The target is a DUF4168 domain-containing protein from Hymenobacter. The site is a helical surface that mixes nonpolar, polar and acidic side chains, and the binder is a nanobody of 120 residues.

Target sequence: MKAKSYILLAVFALFSTTSVMAGGPGDSPLATRAKTMTQQIAAKTHLNEGQYLKVKQLNLQMLTAVETLKKQRNMDTEAVDKQMAEIQDHYEWDLAAILWPRQMVAYREAKASMTAVNLR

Starting nanobody: DVQLVESGGGLVQPGGSLRLSCAASGDVSSINSMGWYRQAPGKQRELVATINNLGATRYADSVKGRFTISRDNAKNTVYLQMNSLRPEDTAVYYCNAYTLSSRGVFKNYWGQGTLVTVSS

Folding the sequences together gives this model.
Amino acid sequence: MKAKSYILLAVFALFSTTSVMAGGPGDSPLATRAKTMTQQIAAKTHLNEGQYLKVKQLNLQMLTAVETLKKQRNMDTEAVDKQMAEIQDHYEWDLAAILWPRQMVAYREAKASMTAVNLR
Amino acid sequence: DVQLVESGGGLVQPGGSLRLSCAASGDVSSINSMGWYRQAPGKQRELVATINNLGATRYADSVKGRFTISRDNAKNTVYLQMNSLRPEDTAVYYCNAYTLSSRGVFKNYWGQGTLVTVSS
């Protein structure tokens, strides 16, 4: 008869009394969202390597601006909406400078279906 | 903060040319785009031309083919070459900078304006 041995691993959730270190550079939720958004755009527009890097940086910049705007406590909803529209307009202007015209058409057709960010 | 200094305005005959300059100083690394707006007496300020950090341009329909915006990145200066000037181009021309801070806050900065008069 075969004998099977299992080693049971204890599940740990214990932390020492020392502080828990925050993640290093590149671990931010915004950086992760920027990467995801860039991958979705690349899938629809077929970015080359140089375009991909520029779009990733642009996406991080835009998402940072959106997050900062959402945290401002001194603005009413209409003021927030106006500034959000300005951020989106400048983003798309910069994006159009990176993409070829046909890629920009593909981006605009796909924009409503993208799940990473919709800045309406 | 960003400071903008315009120069180059003046009196010119119809069909003539002028070149406006706008030098930016201060936190110039935050500048995302620069451009020119104009305001005629009794009218709202309107876009004339803008240029972003990637060299993409936008023009009002009324000036396309006659006006050219350009920039000198080393001097943080934008230029507006105005050719084939018409009396309806008479206005105060304002330099604008759209900035995005490292904290994700955008702002518009304006120069004090330079007067352009097109008259015989």

Numbering is sequential along each chain, not by an antibody scheme. All structures and outcomes here are computed, not measured, and real binding may differ.

At the start, binder S33 in CDR1 and T50, N52, A56 and R58 in CDR2 surround target W93. Binder N52 also hydrogen-bonds to target D94, R58 forms a salt bridge with target D89, and L54 lies against target D94, A97 and I98. In CDR3, Y98 meets target H90, R103 makes a backbone hydrogen bond to target T68, and F106 rests on target Q83 and I87. Each step swaps binder residues in the incumbent, the best design so far, and is judged against it.

## Step 1: T50V/F106Q

T50V/F106Q is predicted to make the nanobody bind better. V50 keeps the contact with target W93, offering the ring a methyl in place of a hydroxyl. Q106 still touches target I87 and hydrogen-bonds to the backbone of target Q83, which phenylalanine's side chain cannot do. Either swap could account for the gain, and both enter the incumbent.

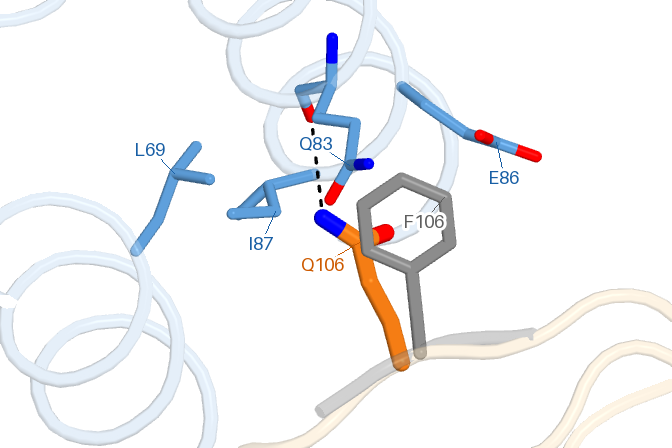
F106Q beside target Q83, E86 and I87, with the old side chain gray, the new one orange and target residues blue. Dashes in these pictures mark polar contacts in a single prediction; some don't hold up in repeat predictions, and the text doesn't count them.

## Step 2: N52F/G104W

With N52F/G104W, modelled binding appears greatly diminished. The variant has no reliable placement on the target. F52 cannot keep asparagine's hydrogen bond to target D94, and tryptophan adds great bulk where CDR3 glycine only grazed target T64, A65 and T68. Either could be responsible, and the incumbent stays.

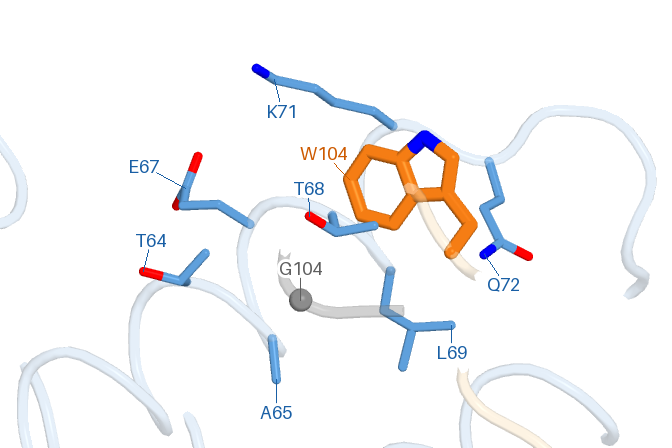
G104W near target T64, A65 and T68, with the variant laid onto the earlier design's pose.

## Step 3: V50L/L54P

V50L/L54P leaves the computed stability of the complex about unchanged. L50 meets target W93 as valine did. P54 keeps target A97 but loses D94, while binder L100 gains contact with target A65. These shifts may offset each other, and neither swap is kept.

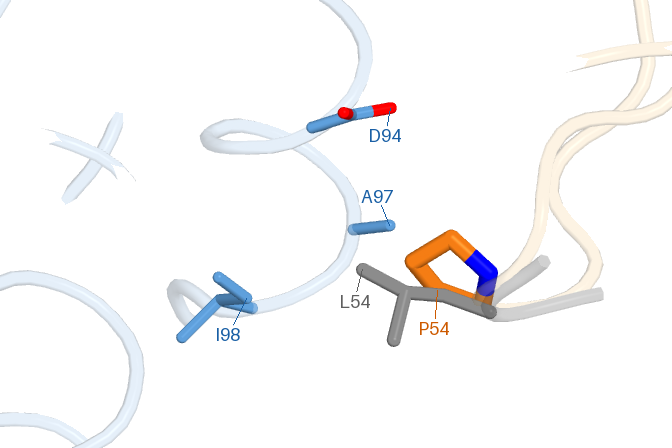
L54P beside target D94, A97 and I98.

## Step 4: A56V/Y98M

A56V/Y98M is predicted to be strongly unfavorable for binding. No dependable complex emerges. Valine adds branching where alanine sat against target W93, and methionine removes the ring and hydroxyl of a tyrosine that lay against target E86 and H90. Crowding or lost complementarity could explain it, and the pair is dropped.

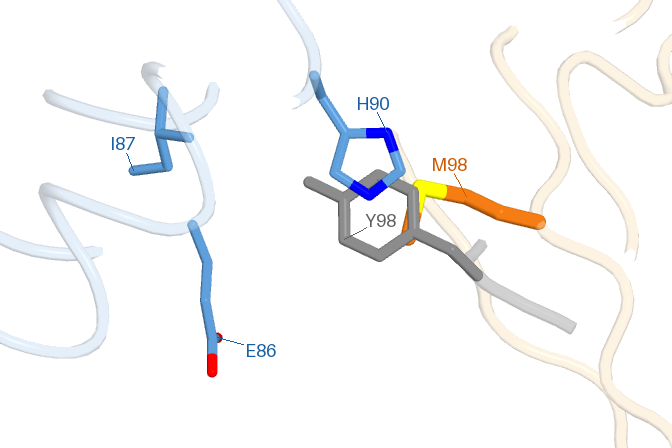
Y98M beside target E86, I87 and H90.

## Step 5: I51P/T57S

Once I51P/T57S is introduced, the predicted interaction weakens sharply. The pose becomes uncertain, although both original CDR2 residues only brushed target W93, so contacts explain little. Proline may distort the strand that presents binder V50 and N52. The incumbent stands.

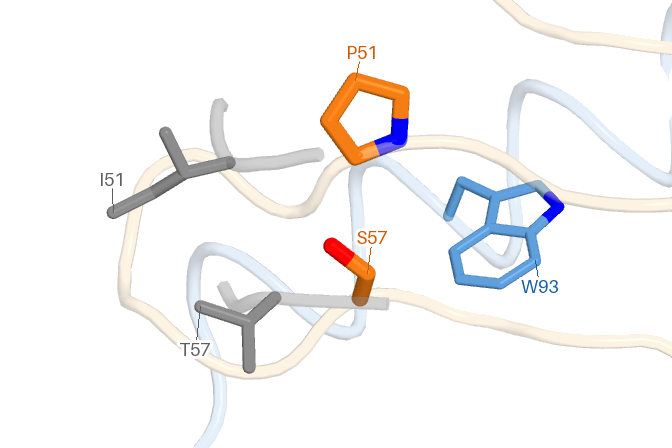
T57S and I51P near target W93.

## Step 6: Y98Q/R103T

Y98Q/R103T is expected to make the nanobody bind far worse. It no longer settles convincingly on the target. Glutamine is polar but lacks tyrosine's flat face for target H90 and E86. Binder R103 reached target T68 through a backbone hydrogen bond, so the effect of threonine there is harder to read. Both swaps are discarded.

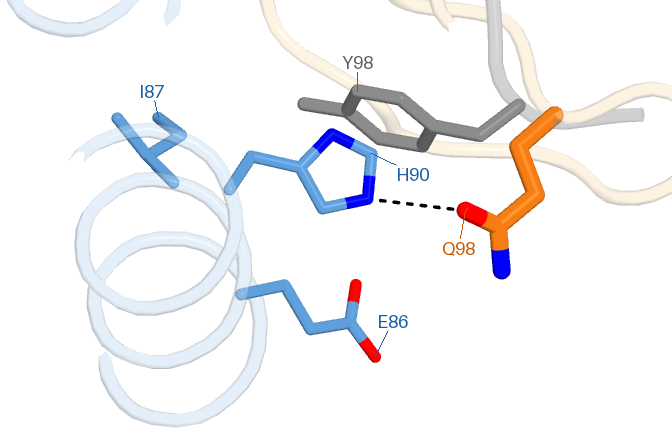
Y98Q beside target E86, I87 and H90.

## Step 7: S33N/A56I

In the presence of S33N/A56I, predicted binding appears much diminished. No trustworthy pose remains. Both swaps enlarge small residues that touched target W93, which suggests limited room around that ring, though their effects cannot be separated. Neither is retained.

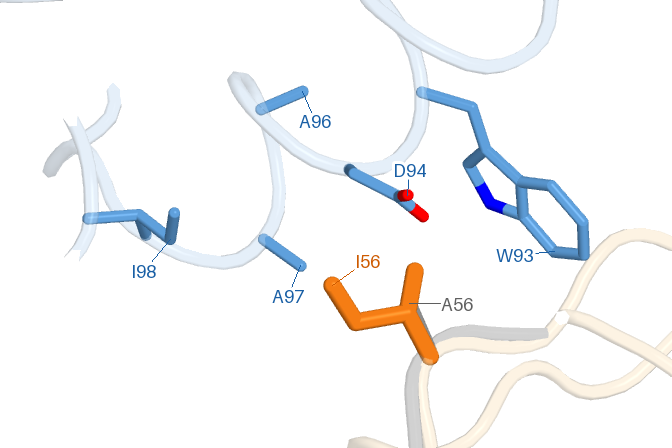
A56I near target W93, A96 and A97, with the variant laid onto the earlier design's pose.

## Step 8: N32R/G104Y

N32R/G104Y destabilizes the modelled complex. Binder N32 skimmed target Q61, H90 and D94, whereas R32 finds no consistent partner. Y104 gains contact with target Q61 and T64, but the backbone hydrogen bond from binder R103 to target T68 disappears. The ring may win its contacts by displacing the loop. The incumbent is unchanged.

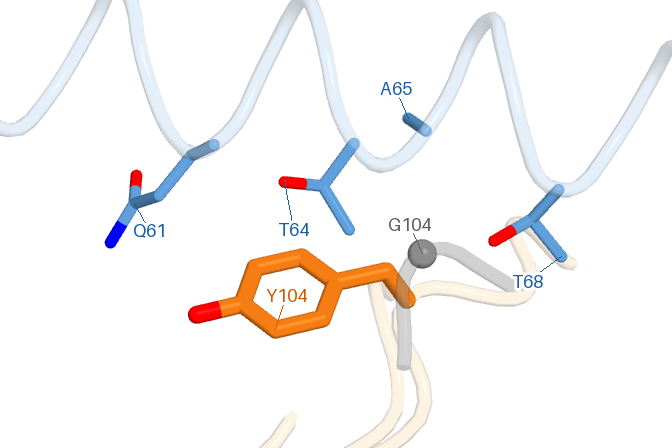
G104Y beside target Q61, T64, A65 and T68.

## Step 9: T57Y/Q106F

T57Y/Q106F is computed to be highly unfavorable for binding. The binder's position becomes unreliable. Binder T57 had only a marginal contact with target W93, while restoring F106 removes the amide that bonded to the backbone of target Q83. That loss may matter, but the starting design docked with F106, so it is an incomplete explanation. The pair is set aside.

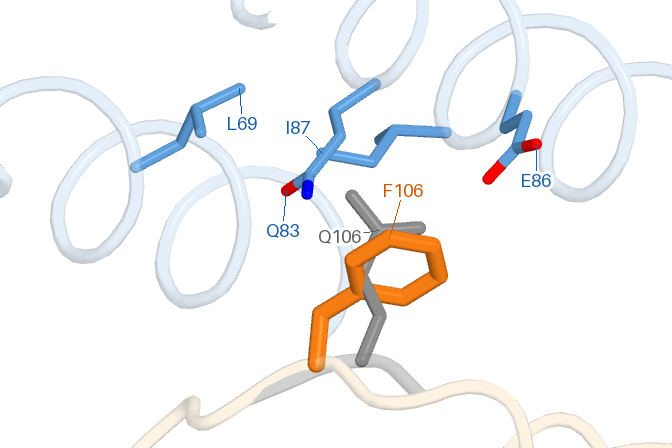
Q106F beside target Q83, E86 and I87.

## Step 10: I51R/N52S

After I51R/N52S, the modelled interaction weakens. R51 has no lasting target contact. S52 preserves the hydrogen bond to target D94 but loses W93. Binder S33 also leaves target W93, and L54 leaves target A97, although L100 gains target A65. Keeping the hydrogen bond seems insufficient when the surrounding packing loosens, and the incumbent remains.

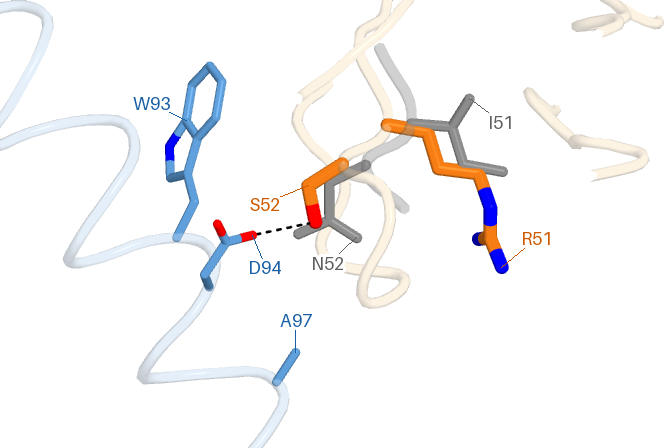
N52S and I51R near target W93, D94 and A97.

## Step 11: L54Y/T57Y

L54Y/T57Y is predicted to improve the nanobody's binding. Y54 spans target D94, A97 and I98, where the incumbent's leucine reached only D94 and A97, and binder L100 picks up target A65. Y57, like threonine, hardly meets target W93. A broad ring plausibly suits the partly nonpolar patch under position 54, though neither swap is isolated. Both join the incumbent, so T57Y is tolerated at least in this setting.

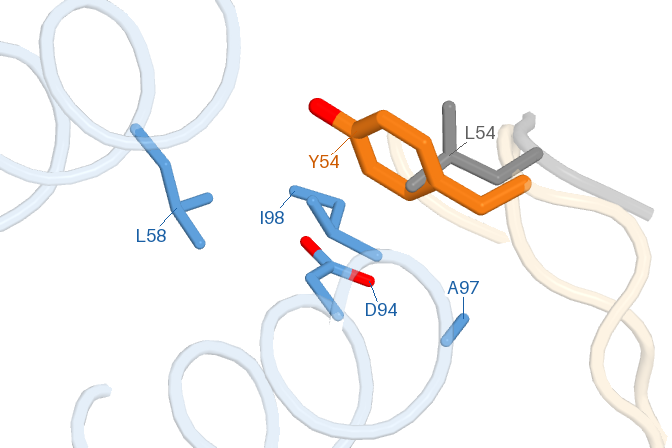
L54Y beside target L58, D94, A97 and I98.

## Step 12: S33H/A56M

With S33H/A56M, computed binding appears severely diminished. Both residues keep target W93, with H33 adding target H90 and M56 adding target A96 and A97. Yet binder Y98 and N108 lose their contact and hydrogen bond, respectively, with target E86, and Q106 loses its bond to target Q83. The extra bulk may tilt CDR3 away from its partners. The swaps are not kept.

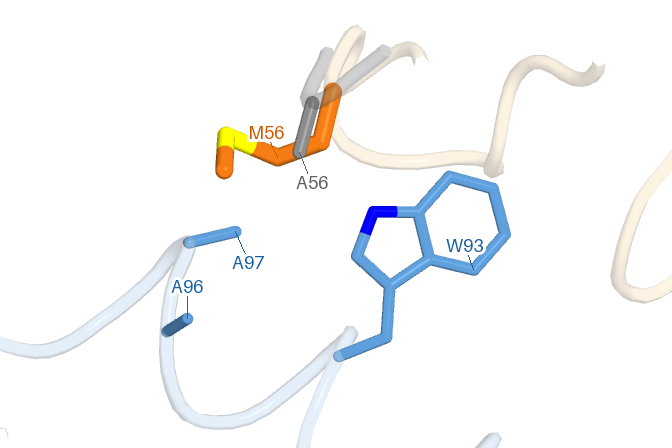
A56M beside target W93, A96 and A97.

## Step 13: N52D/Y98F

N52D/Y98F greatly destabilizes the predicted complex. No credible binding mode is found. Aspartate puts a negative charge where asparagine hydrogen-bonded to acidic target D94, and phenylalanine removes the hydroxyl from a residue next to target E86 and H90. Both preserve shape, which suggests that polar chemistry matters at one or both positions. The incumbent holds.

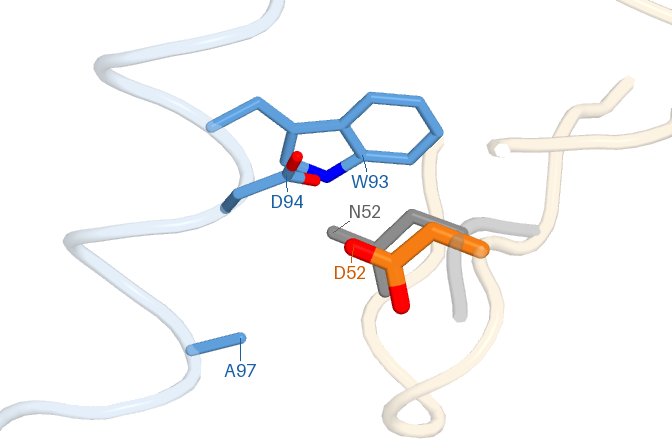
N52D near target W93, D94 and A97, with the variant laid onto the earlier design's pose.

## Step 14: Y57F/V105P

Y57F/V105P is expected to be unfavorable for binding. F57 stays peripheral to target W93, while P105 presses on target T68, which valine only grazed. However, binder L100 loses target A65, and the hydrogen bonds from R103 to target T68 and from Q106 to target Q83 vanish. Proline may reshape CDR3, where these losses cluster. Neither swap carries forward.

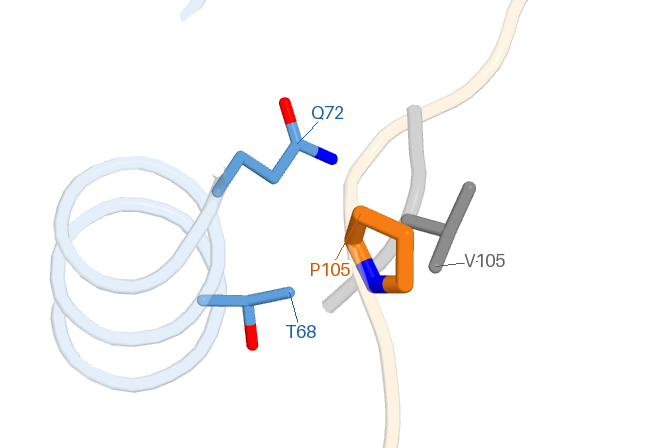
V105P beside target T68 and Q72.

## Step 15: Y98R/N108F

Once Y98R/N108F is in place, the computed interaction weakens drastically. The pose is left unresolved. Arginine might seem suited to target E86, but it replaces a ring that also met target H90, and F108 cannot supply asparagine's hydrogen bond to that glutamate. A complementary charge does not rescue this pair, which is dropped.

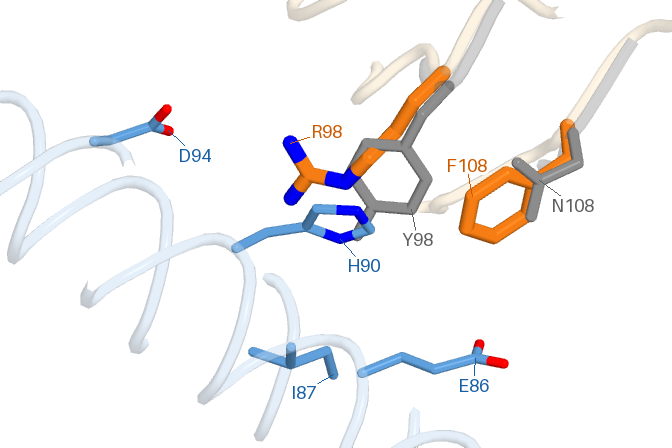
Y98R and N108F near target E86, I87, H90 and D94.

## Step 16: Y98F/N108L

Y98F/N108L makes the nanobody's predicted binding much worse. Its placement is again uncertain. The swaps roughly preserve size but strip polar groups from both residues facing target E86, probably leaving the carboxylate in poorly matched, nonpolar surroundings. The incumbent stays.

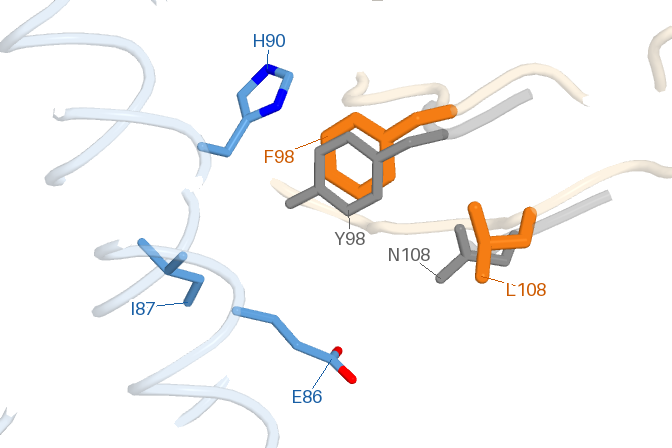
Y98F and N108L near target E86, I87 and H90.

## Step 17: I51W/N52G

In the presence of I51W/N52G, modelled binding appears heavily diminished. W51 makes no persistent target contact, and G52 gives up target W93 and the hydrogen bond to D94. Binder L47 gains target W93, but S33 and A56 lose it, and Y54 leaves target A97. The cluster around the target's tryptophan seems to rearrange, and the pair is discarded.

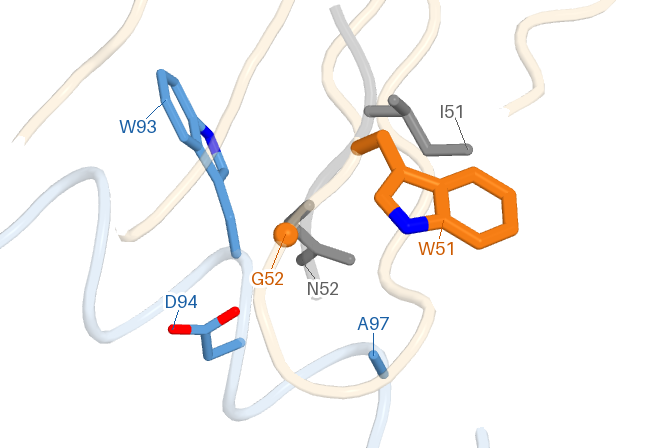
N52G and I51W near target W93, D94 and A97.

## Step 18: I51V/Q106Y

I51V/Q106Y is predicted to destabilize the complex. V51 remains marginal to target W93. Y106 touches target A65 and I87 but lacks glutamine's bond to the Q83 backbone. Binder L100 loses target A65, and both Y98 and N108 lose target E86. The larger ring may disturb its CDR3 neighbors, and the incumbent is retained.

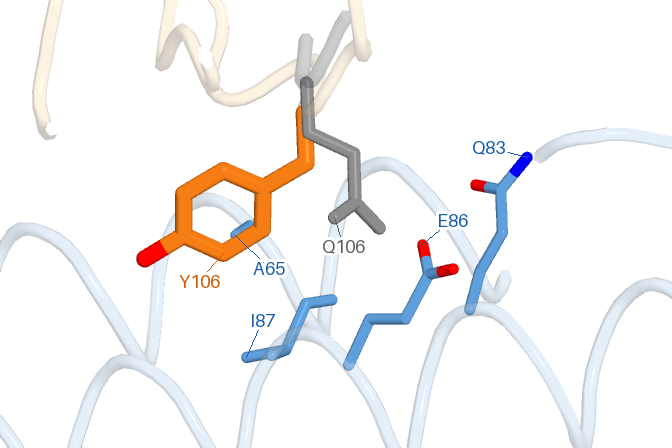
Q106Y beside target A65, Q83, E86 and I87.

## What the target wants

The best design is the incumbent from step 11, carrying T50V/L54Y/T57Y/F106Q. It is predicted to bind far better than the start, with moderate confidence in its interface.

Final nanobody: DVQLVESGGGLVQPGGSLRLSCAASGDVSSINSMGWYRQAPGKQRELVAVINNYGAYRYADSVKGRFTISRDNAKNTVYLQMNSLRPEDTAVYYCNAYTLSSRGVQKNYWGQGTLVTVSS

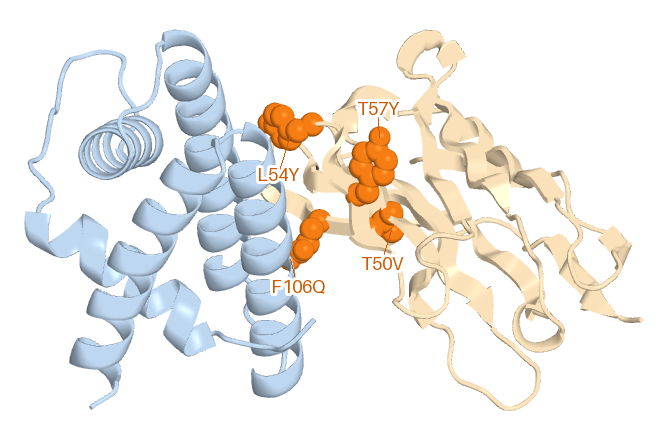
The whole final complex, with the target pale blue, the binder pale orange and side chains that differ from the start as orange spheres.

Because every step pairs swaps, preferences at single positions are inferences. Around target W93, the predictions favor small binder residues at 33 and 56, an aliphatic one at 50, and a neutral amide at 52 that also bonds to target D94. Binder R58 adds a salt bridge to target D89, and tyrosine at 54 covers target D94, A97 and I98.

In CDR3, the predictions favor tyrosine at 98 against target H90 and E86, asparagine at 108 bonding to that glutamate, and glutamine at 106 reaching the target Q83 backbone. Binder L100 on target A65 and the backbone bond from R103 to target T68 complete the interface.

The predictions argue against bulk at binder positions 33, 56 and 104, aromatic rings at 106, and proline at 105. Every variant replacing binder I51, N52 or Y98 also fares worse. Above all, they disfavor gaining local contacts at the cost of CDR3's hydrogen bonds or the close fit around target W93.